Student: The target is an OST-HTH/LOTUS domain-containing protein from Bacteroides: MNEKPKIKVKLEGGESPDSILSKEAHIFDEAFAFYEKESVTLAELGFILKKIHPRYKPRRYGCKTLRAVYEKLDKYEIMEEASGAAVRRKHCDEVDKLPVADE

The starting nanobody, numbered sequentially along its chain, is: QVQLVESGGGLVQAGGSLRLSCAASGFTSDNYWIWWYRQAPGKEREWVAAISGRSGRTWYADSVKGRFTISRDNAKNTVYLQMNSLKPEDTAVYYCNVVLQLGPGIYTEYWGQGTQVTVSA

Structure prediction before any mutation:
Amino acid sequence: MNEKPKIKVKLEGGESPDSILSKEAHIFDEAFAFYEKESVTLAELGFILKKIHPRYKPRRYGCKTLRAVYEKLDKYEIMEEASGAAVRRKHCDEVDKLPVADE
Amino acid sequence: QVQLVESGGGLVQAGGSLRLSCAASGFTSDNYWIWWYRQAPGKEREWVAAISGRSGRTWYADSVKGRFTISRDNAKNTVYLQMNSLKPEDTAVYYCNVVLQLGPGIYTEYWGQGTQVTVSA
Repeated sequence: MNEKPKIKVKLEGGESPDSILSKEAHIFDEAFAFYEKESVTLAELGFILKKIHPRYKPRRYGCKTLRAVYEKLDKYEIMEEASGAAVRRKHCDEVDKLPVADE
Repeated sequence: QVQLVESGGGLVQAGGSLRLSCAASGFTSDNYWIWWYRQAPGKEREWVAAISGRSGRTWYADSVKGRFTISRDNAKNTVYLQMNSLKPEDTAVYYCNVVLQLGPGIYTEYWGQGTQVTVSA
């Protein structure tokens, strides 16, 4: 009477937060590019996102914070700076990198 | 004191053009952005265009790209919004906004009073 099999329910078929983020990544790219500098603090990014996309919410992407959103975006890395945590583009991406002589 | 004075709003037929002006004064740094926002009746205020005080680089909302041009006359401390190919859905109160960067992560904002743009079908 007290022992029933547990049925594990697998959640399938819904759009994942990562899939939503992939479709909407341009919002975060625009915020970063707005400041025209190599390193942009999370505070600065939050400020500009509020102005250009005021309805954005990290929870839409399965995230508690804007930091977590940028951590999921492959082209960015997070660095700790004196002014707080900051975002920059990874050096492996040649899109914004100045040409250099071959190694 | 920062002051923003907007002008150039009015009534225009669809397909027409208007030029909005925002005379901005009271700051000496180039660490600022000037923005145009708009708010239609019953809608949230939305960003339209922005220009950097430092570089003159411009940004546009998707809904106005190719039709609107933001520009700045540094000698007059005036920012313009040239609005071409106007549509009834562009009807709104247009606001000038300046964001000044006072230091790392420290910003302040000022808003104008708005100017009405009405586009008739």

Tutor: All the structures and binding effects we discuss are computed predictions, not measurements.

Student: The binder's Ser55, in CDR2, hydrogen-bonds to the target's Glu36. Does S55T hurt binding?

Tutor: No, predicted binding is essentially unchanged. Thr55 only grazes Glu36, which suggests that this hydrogen bond is dispensable. The starting design remains our template.

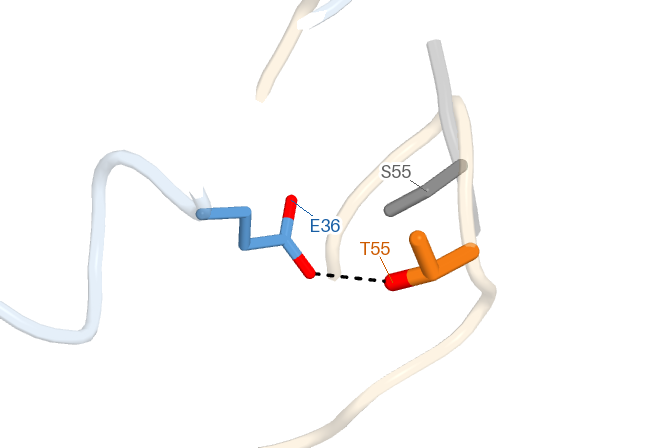
S55T beside the target's Glu36, with the old side chain gray, the new one orange and target residues blue. The close-ups each come from a single predicted structure, whose polar contacts are dashed; the text follows the consensus of the predictions, so the two can differ.

Student: The binder's Tyr32, in CDR1, has no stable contact with the target. So if I introduce Y32R, does binding go down?

Tutor: No, it holds steady in the prediction, and the template stays. Arg32 finds no lasting partner either. The binder shifts, gaining some contacts and losing others, perhaps in an even trade.

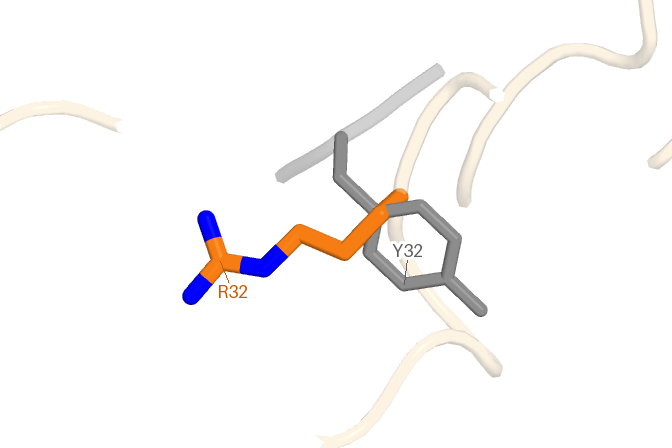
Y32R, with the old binder laid onto the new pose and no target residue near enough to draw.

Student: The binder's Trp35, in CDR1, lies against the target's Phe34, Ile48, Lys51 and Ile52. Is W35Q a gain or a loss, in your view?

Tutor: Seemingly a loss, as modelled, and the variant has no reliable placement on the target. A smaller, polar glutamine probably cannot cover that largely hydrophobic patch.

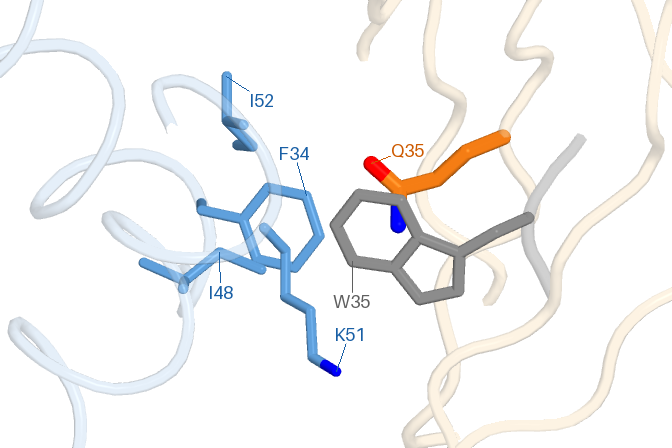
W35Q with the target's Phe34, Ile48, Lys51 and Ile52.

Student: The binder's Trp59, in CDR2, rests on the target's Phe34. Does W59F strengthen or weaken the complex?

Tutor: It is predicted to do neither. Phe59 keeps that contact, so a single aromatic ring seems sufficient here. The template keeps its tryptophan.

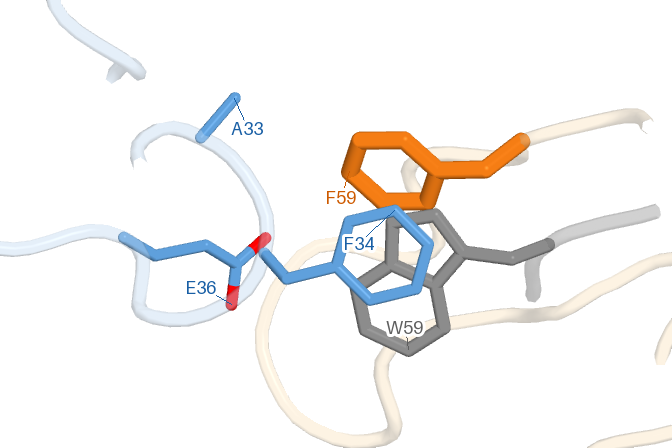
W59F with the target's Ala33, Phe34 and Glu36.

Student: The binder's Trp33, in CDR1, meets the target's Phe34 and Tyr35. Tag W33F as better, worse or a tie.

Tutor: Worse, by prediction. No dependable pose emerges, so I can only infer that this position needs more than an aromatic ring, perhaps tryptophan's breadth or its ring NH.

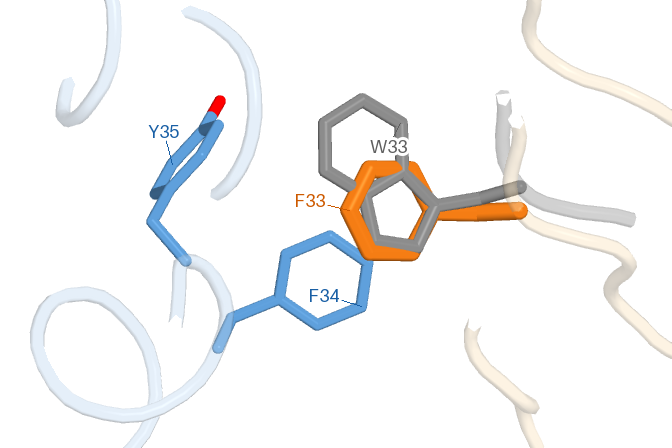
W33F with the target's Phe34 and Tyr35.

Student: The binder's Tyr107, in CDR3, touches the target's Tyr35, Glu44 and Phe47 and hydrogen-bonds to that glutamate. Is binding preserved in Y107F?

Tutor: Preserved and greatly improved, in the prediction. Phe107 touches the same three residues without the hydrogen bond. Elsewhere, binder Pro104 reaches target Ser83, while binder Ala50 leaves target Phe34. Beside two aromatic rings, stripping water from the hydroxyl may cost more than its bond repays. This variant becomes the template.

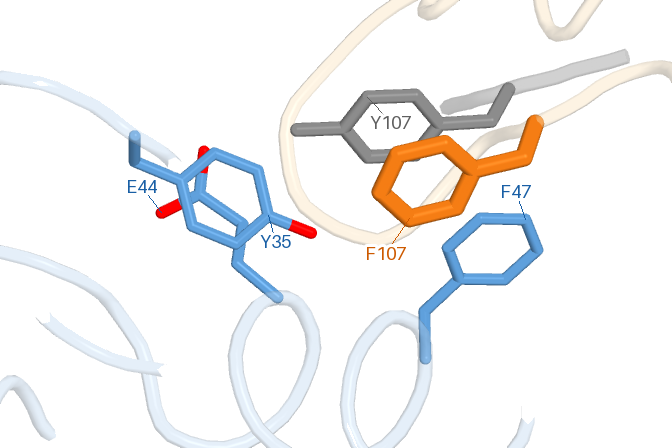
Y107F with the target's Tyr35, Glu44 and Phe47.

Student: In this template, binder Trp33 still sits against target Phe34 and Tyr35. Does W33R hurt binding?

Tutor: Yes, it hurts predicted binding badly, leaving no convincing pose. A flexible, charged arginine is probably a poor substitute for a broad ring against two aromatic residues.

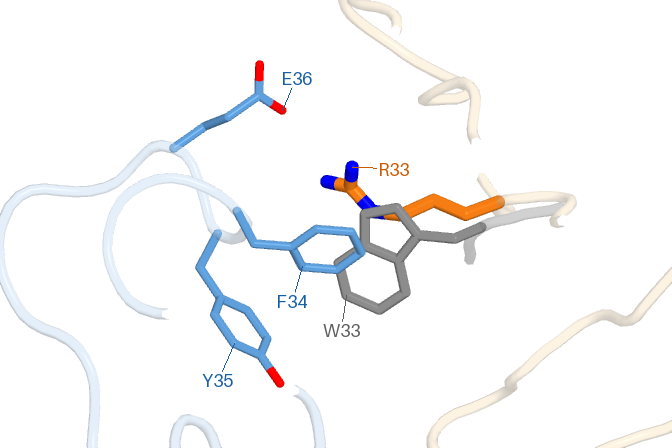
W33R laid onto the earlier design's pose, with the target's Phe34, Tyr35 and Glu36.

Student: The binder's Gln101, in CDR3, hydrogen-bonds to the target's Glu44. So if I introduce Q101L, does binding go down?

Tutor: Yes, computed binding drops. Leu101 still touches the glutamate but cannot donate a hydrogen bond. With the hydroxyl at binder position 107 already gone, that carboxylate may be left short of polar partners.

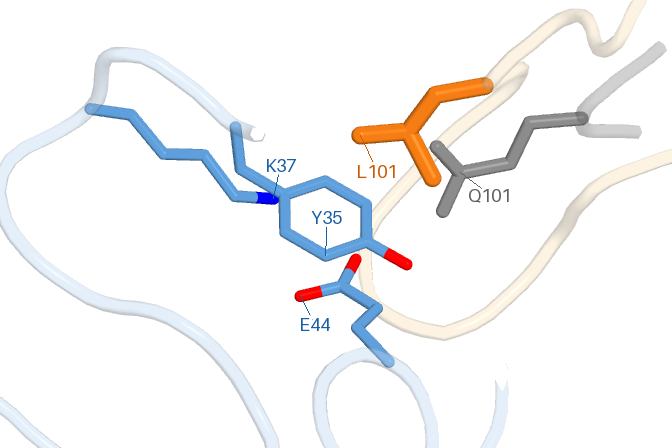
Q101L with the target's Tyr35, Lys37 and Glu44.

Student: Back at binder Trp33, which contacts target Phe34 and Tyr35, would you call W33K a gain or a loss?

Tutor: Seemingly a large loss, as computed, with no trustworthy pose. Like arginine, lysine puts a charge where a flat, mostly nonpolar surface appears to be needed.

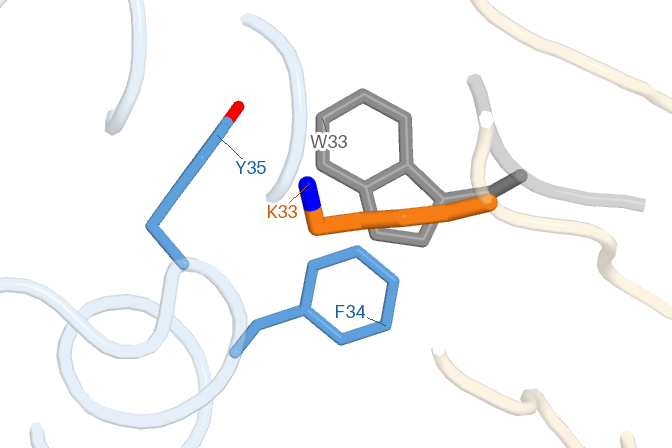
W33K with the target's Phe34 and Tyr35.

Student: The binder's Glu109, in CDR3, touches the target's Phe47 and forms a salt bridge with its Lys51. Does E109R strengthen or weaken the complex?

Tutor: It weakens the modelled complex severely, and the binder's placement becomes uncertain. Reversing the charge likely turns attraction to Lys51 into repulsion.

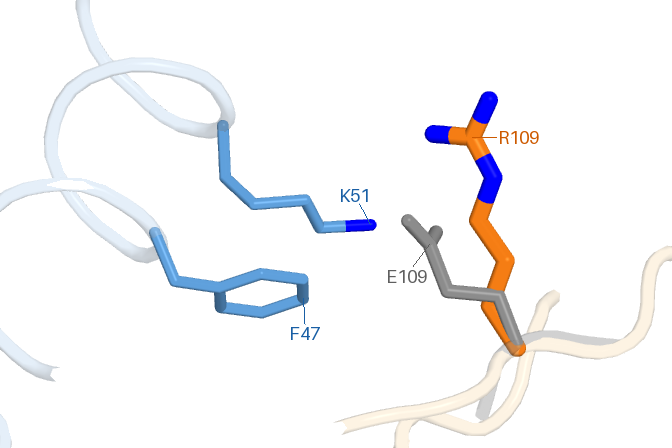
E109R laid onto the earlier design's pose, with the target's Phe47 and Lys51.

Student: The binder's Asn31, in CDR1, makes no consistent target contact. Is N31A better, worse or a tie?

Tutor: Better, by a wide predicted margin, so N31A joins Y107F in the template. Ala31 has no consistent contact either, but its neighbors gain some. Binder Tyr32 now meets target Tyr35, and binder Trp33 reaches target Phe47 and hydrogen-bonds to the backbone of target Phe34. Binder Gln101 loses its bond to target Glu44, and binder Pro104 leaves target Ser83. The benefit looks indirect: alanine may let CDR1 settle more snugly.

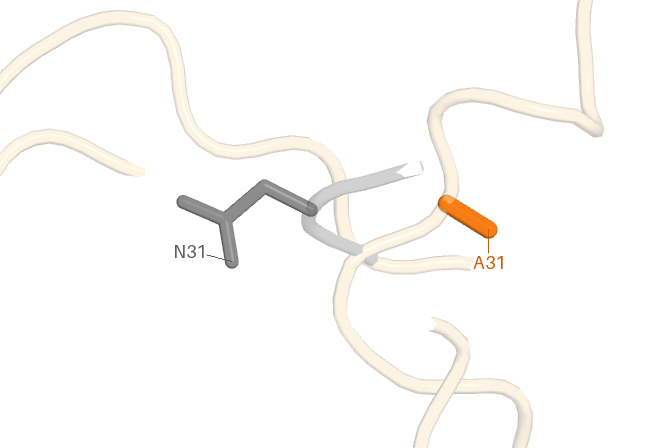
N31A, with the old binder laid onto the new pose and no target residue near enough to draw.

Student: Binder Trp35 still covers target Phe34, Ile48, Lys51 and Ile52. Is binding preserved in W35Y?

Tutor: No, it is predicted to be sharply reduced, and no clear pose remains. Tyrosine is aromatic, but its narrower ring and polar tip probably fit this patch poorly.

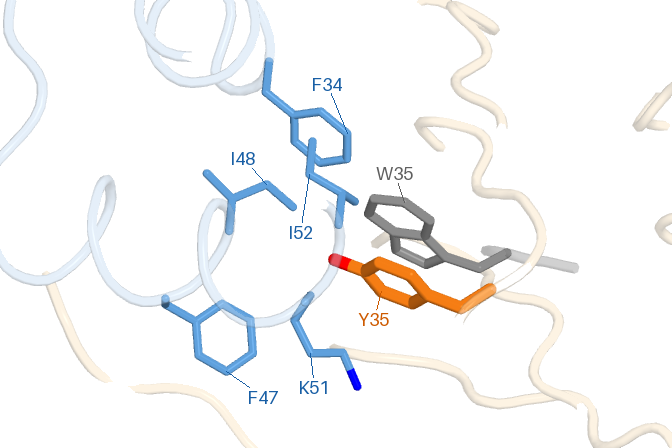
W35Y with the target's Phe34, Phe47, Ile48, Lys51 and Ile52.

Student: Binder Tyr32 now leans on target Tyr35. Does Y32I hurt binding?

Tutor: No, expected binding is about the same, and the template stays. Ile32 gives up that contact, but others may compensate. Binder Trp47 hydrogen-bonds to the backbone of target Ile52, and binder Ala50 and Gln101 regain their links to target Phe34 and Glu44, respectively.

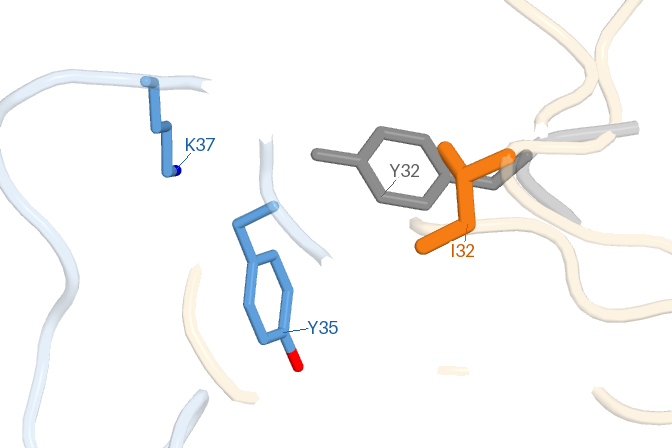
Y32I with the target's Tyr35 and Lys37.

Student: Binder Phe107 sits among target Tyr35, Glu44 and Phe47. So if I introduce F107L, does binding go down?

Tutor: No, modelled binding holds steady. Leu107 loses the glutamate but keeps both aromatic partners, suggesting that hydrophobic bulk matters more here than a ring. The template retains Phe107.

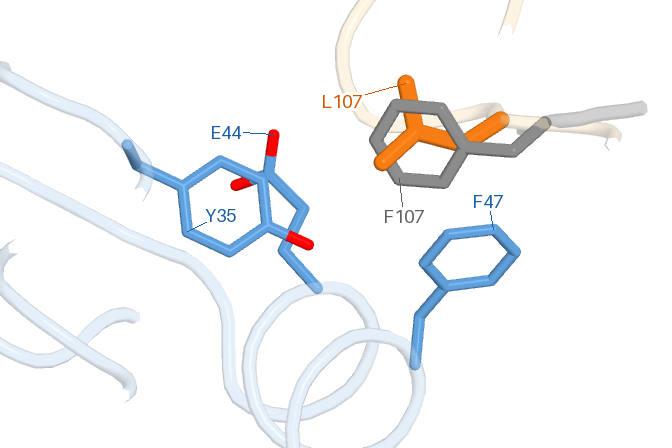
F107L with the target's Tyr35, Glu44 and Phe47.

Student: What about valine for binder Trp35, against target Phe34, Ile48, Lys51 and Ile52? Do you see W35V as a gain or a loss?

Tutor: Seemingly a heavy loss, going by the prediction. Val35 makes no lasting contact. Binder Tyr32 also loses target Tyr35, and binder Trp33 loses target Phe47 and Ile48, though binder Ala50 gains target Phe34. Valine is hydrophobic but apparently too short to fill the space.

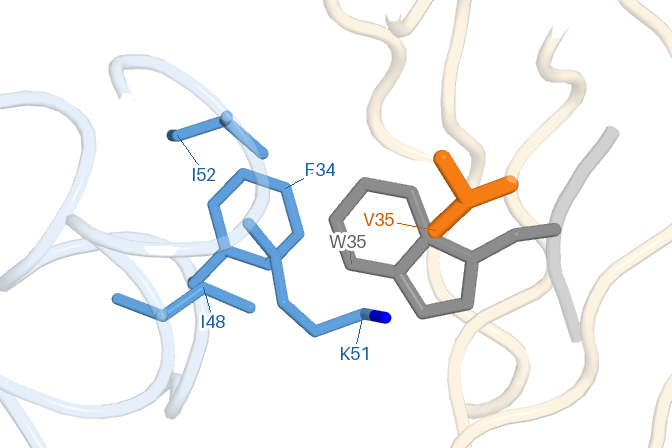
W35V with the target's Phe34, Ile48, Lys51 and Ile52.

Student: The binder's Ser52, in CDR2, hydrogen-bonds to the target's Glu36. Does S52D strengthen or weaken the complex?

Tutor: It weakens the predicted complex. Asp52 puts a negative charge beside Glu36, and the two probably repel. Binder Arg57 gains a salt bridge to that glutamate, but binder Ser55 loses its bond to it, and binder Trp33 loses its bond to the backbone of target Phe34.

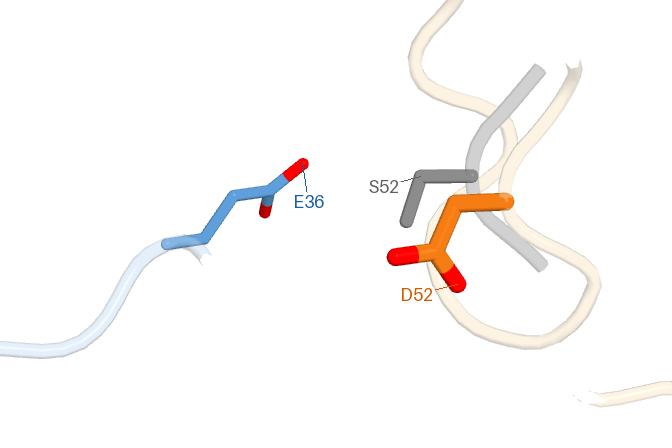
S52D with the target's Glu36.

Student: Take W35Q again, now on the N31A+Y107F template, where binder Trp35 touches the same four target residues. Better, worse or a tie?

Tutor: Much worse, as computed, with no credible pose. The two adopted changes do not appear to make up for the missing tryptophan.

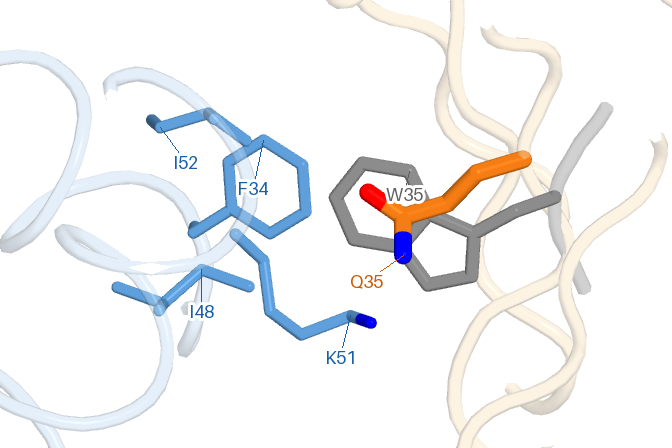
W35Q with the target's Phe34, Ile48, Lys51 and Ile52.

Student: Binder Glu109 still touches target Phe47 and pairs with target Lys51. Is binding preserved in E109I?

Tutor: No, predicted binding falls steeply, and the pose is unresolved. Isoleucine adds no positive charge, so losing the salt bridge is a plausible cause shared with E109R.

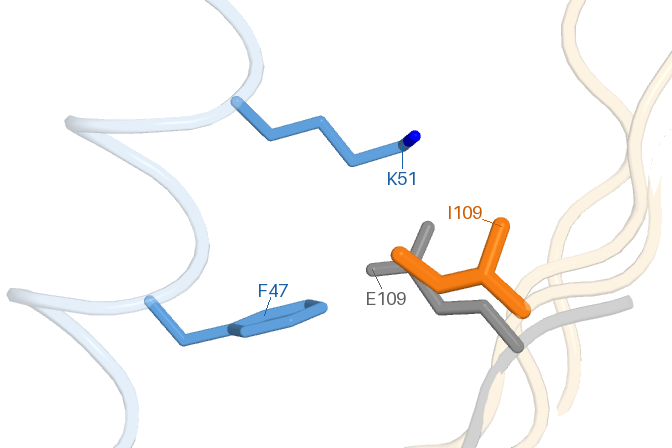
E109I with the target's Phe47 and Lys51.

Student: Binder Tyr32 rests against target Tyr35. Does Y32F hurt binding?

Tutor: Yes, it hurts modelled binding greatly. Phe32 holds no stable contact, while binder Trp47 gains a hydrogen bond to the backbone of target Ile52. Y32I loses the same contact without a penalty, so the contacts do not readily explain this result.

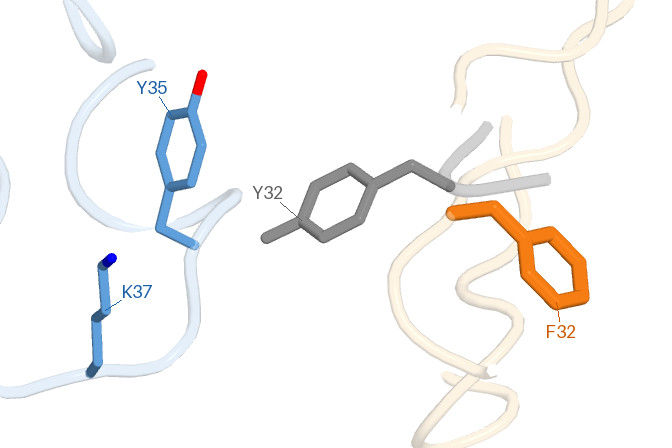
Y32F with the target's Tyr35 and Lys37.

Student: Which design comes out best overall?

Tutor: N31A+Y107F, which is predicted to bind far better than the start and has a confidently modelled interface. Its sequence is: QVQLVESGGGLVQAGGSLRLSCAASGFTSDAYWIWWYRQAPGKEREWVAAISGRSGRTWYADSVKGRFTISRDNAKNTVYLQMNSLKPEDTAVYYCNVVLQLGPGIFTEYWGQGTQVTVSA

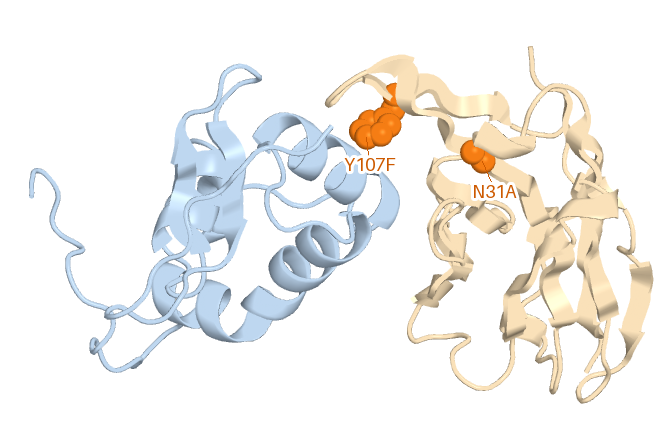
The whole final complex, with the target pale blue, the binder pale orange and the side chains changed by N31A+Y107F as orange spheres.

Student: So what does this target want from a binder?

Tutor: The predictions favor broad hydrophobic cover over the target's helical Phe34, Tyr35, Phe47, Ile48 and Ile52. Binder Trp33 and Trp35 are central to it, and every replacement tried fares worse, even the aromatic ones. At binder position 107, phenylalanine does much better than tyrosine, and leucine serves about as well as phenylalanine. Position 59 accepts tryptophan or phenylalanine.

Around that core, the predictions favor the binder's acidic Glu109 opposite target Lys51, and a neutral hydrogen-bond donor, binder Ser52, beside target Glu36. They also prefer alanine to asparagine at binder position 31, apparently for its effect on the loop.

On the binder, they argue against shrinking either central tryptophan, putting a positive charge at 33, removing the acid at 109 or adding one at 52. Leucine at 101 and phenylalanine at 32 are disfavored too, although position 32 tolerates some less conservative changes.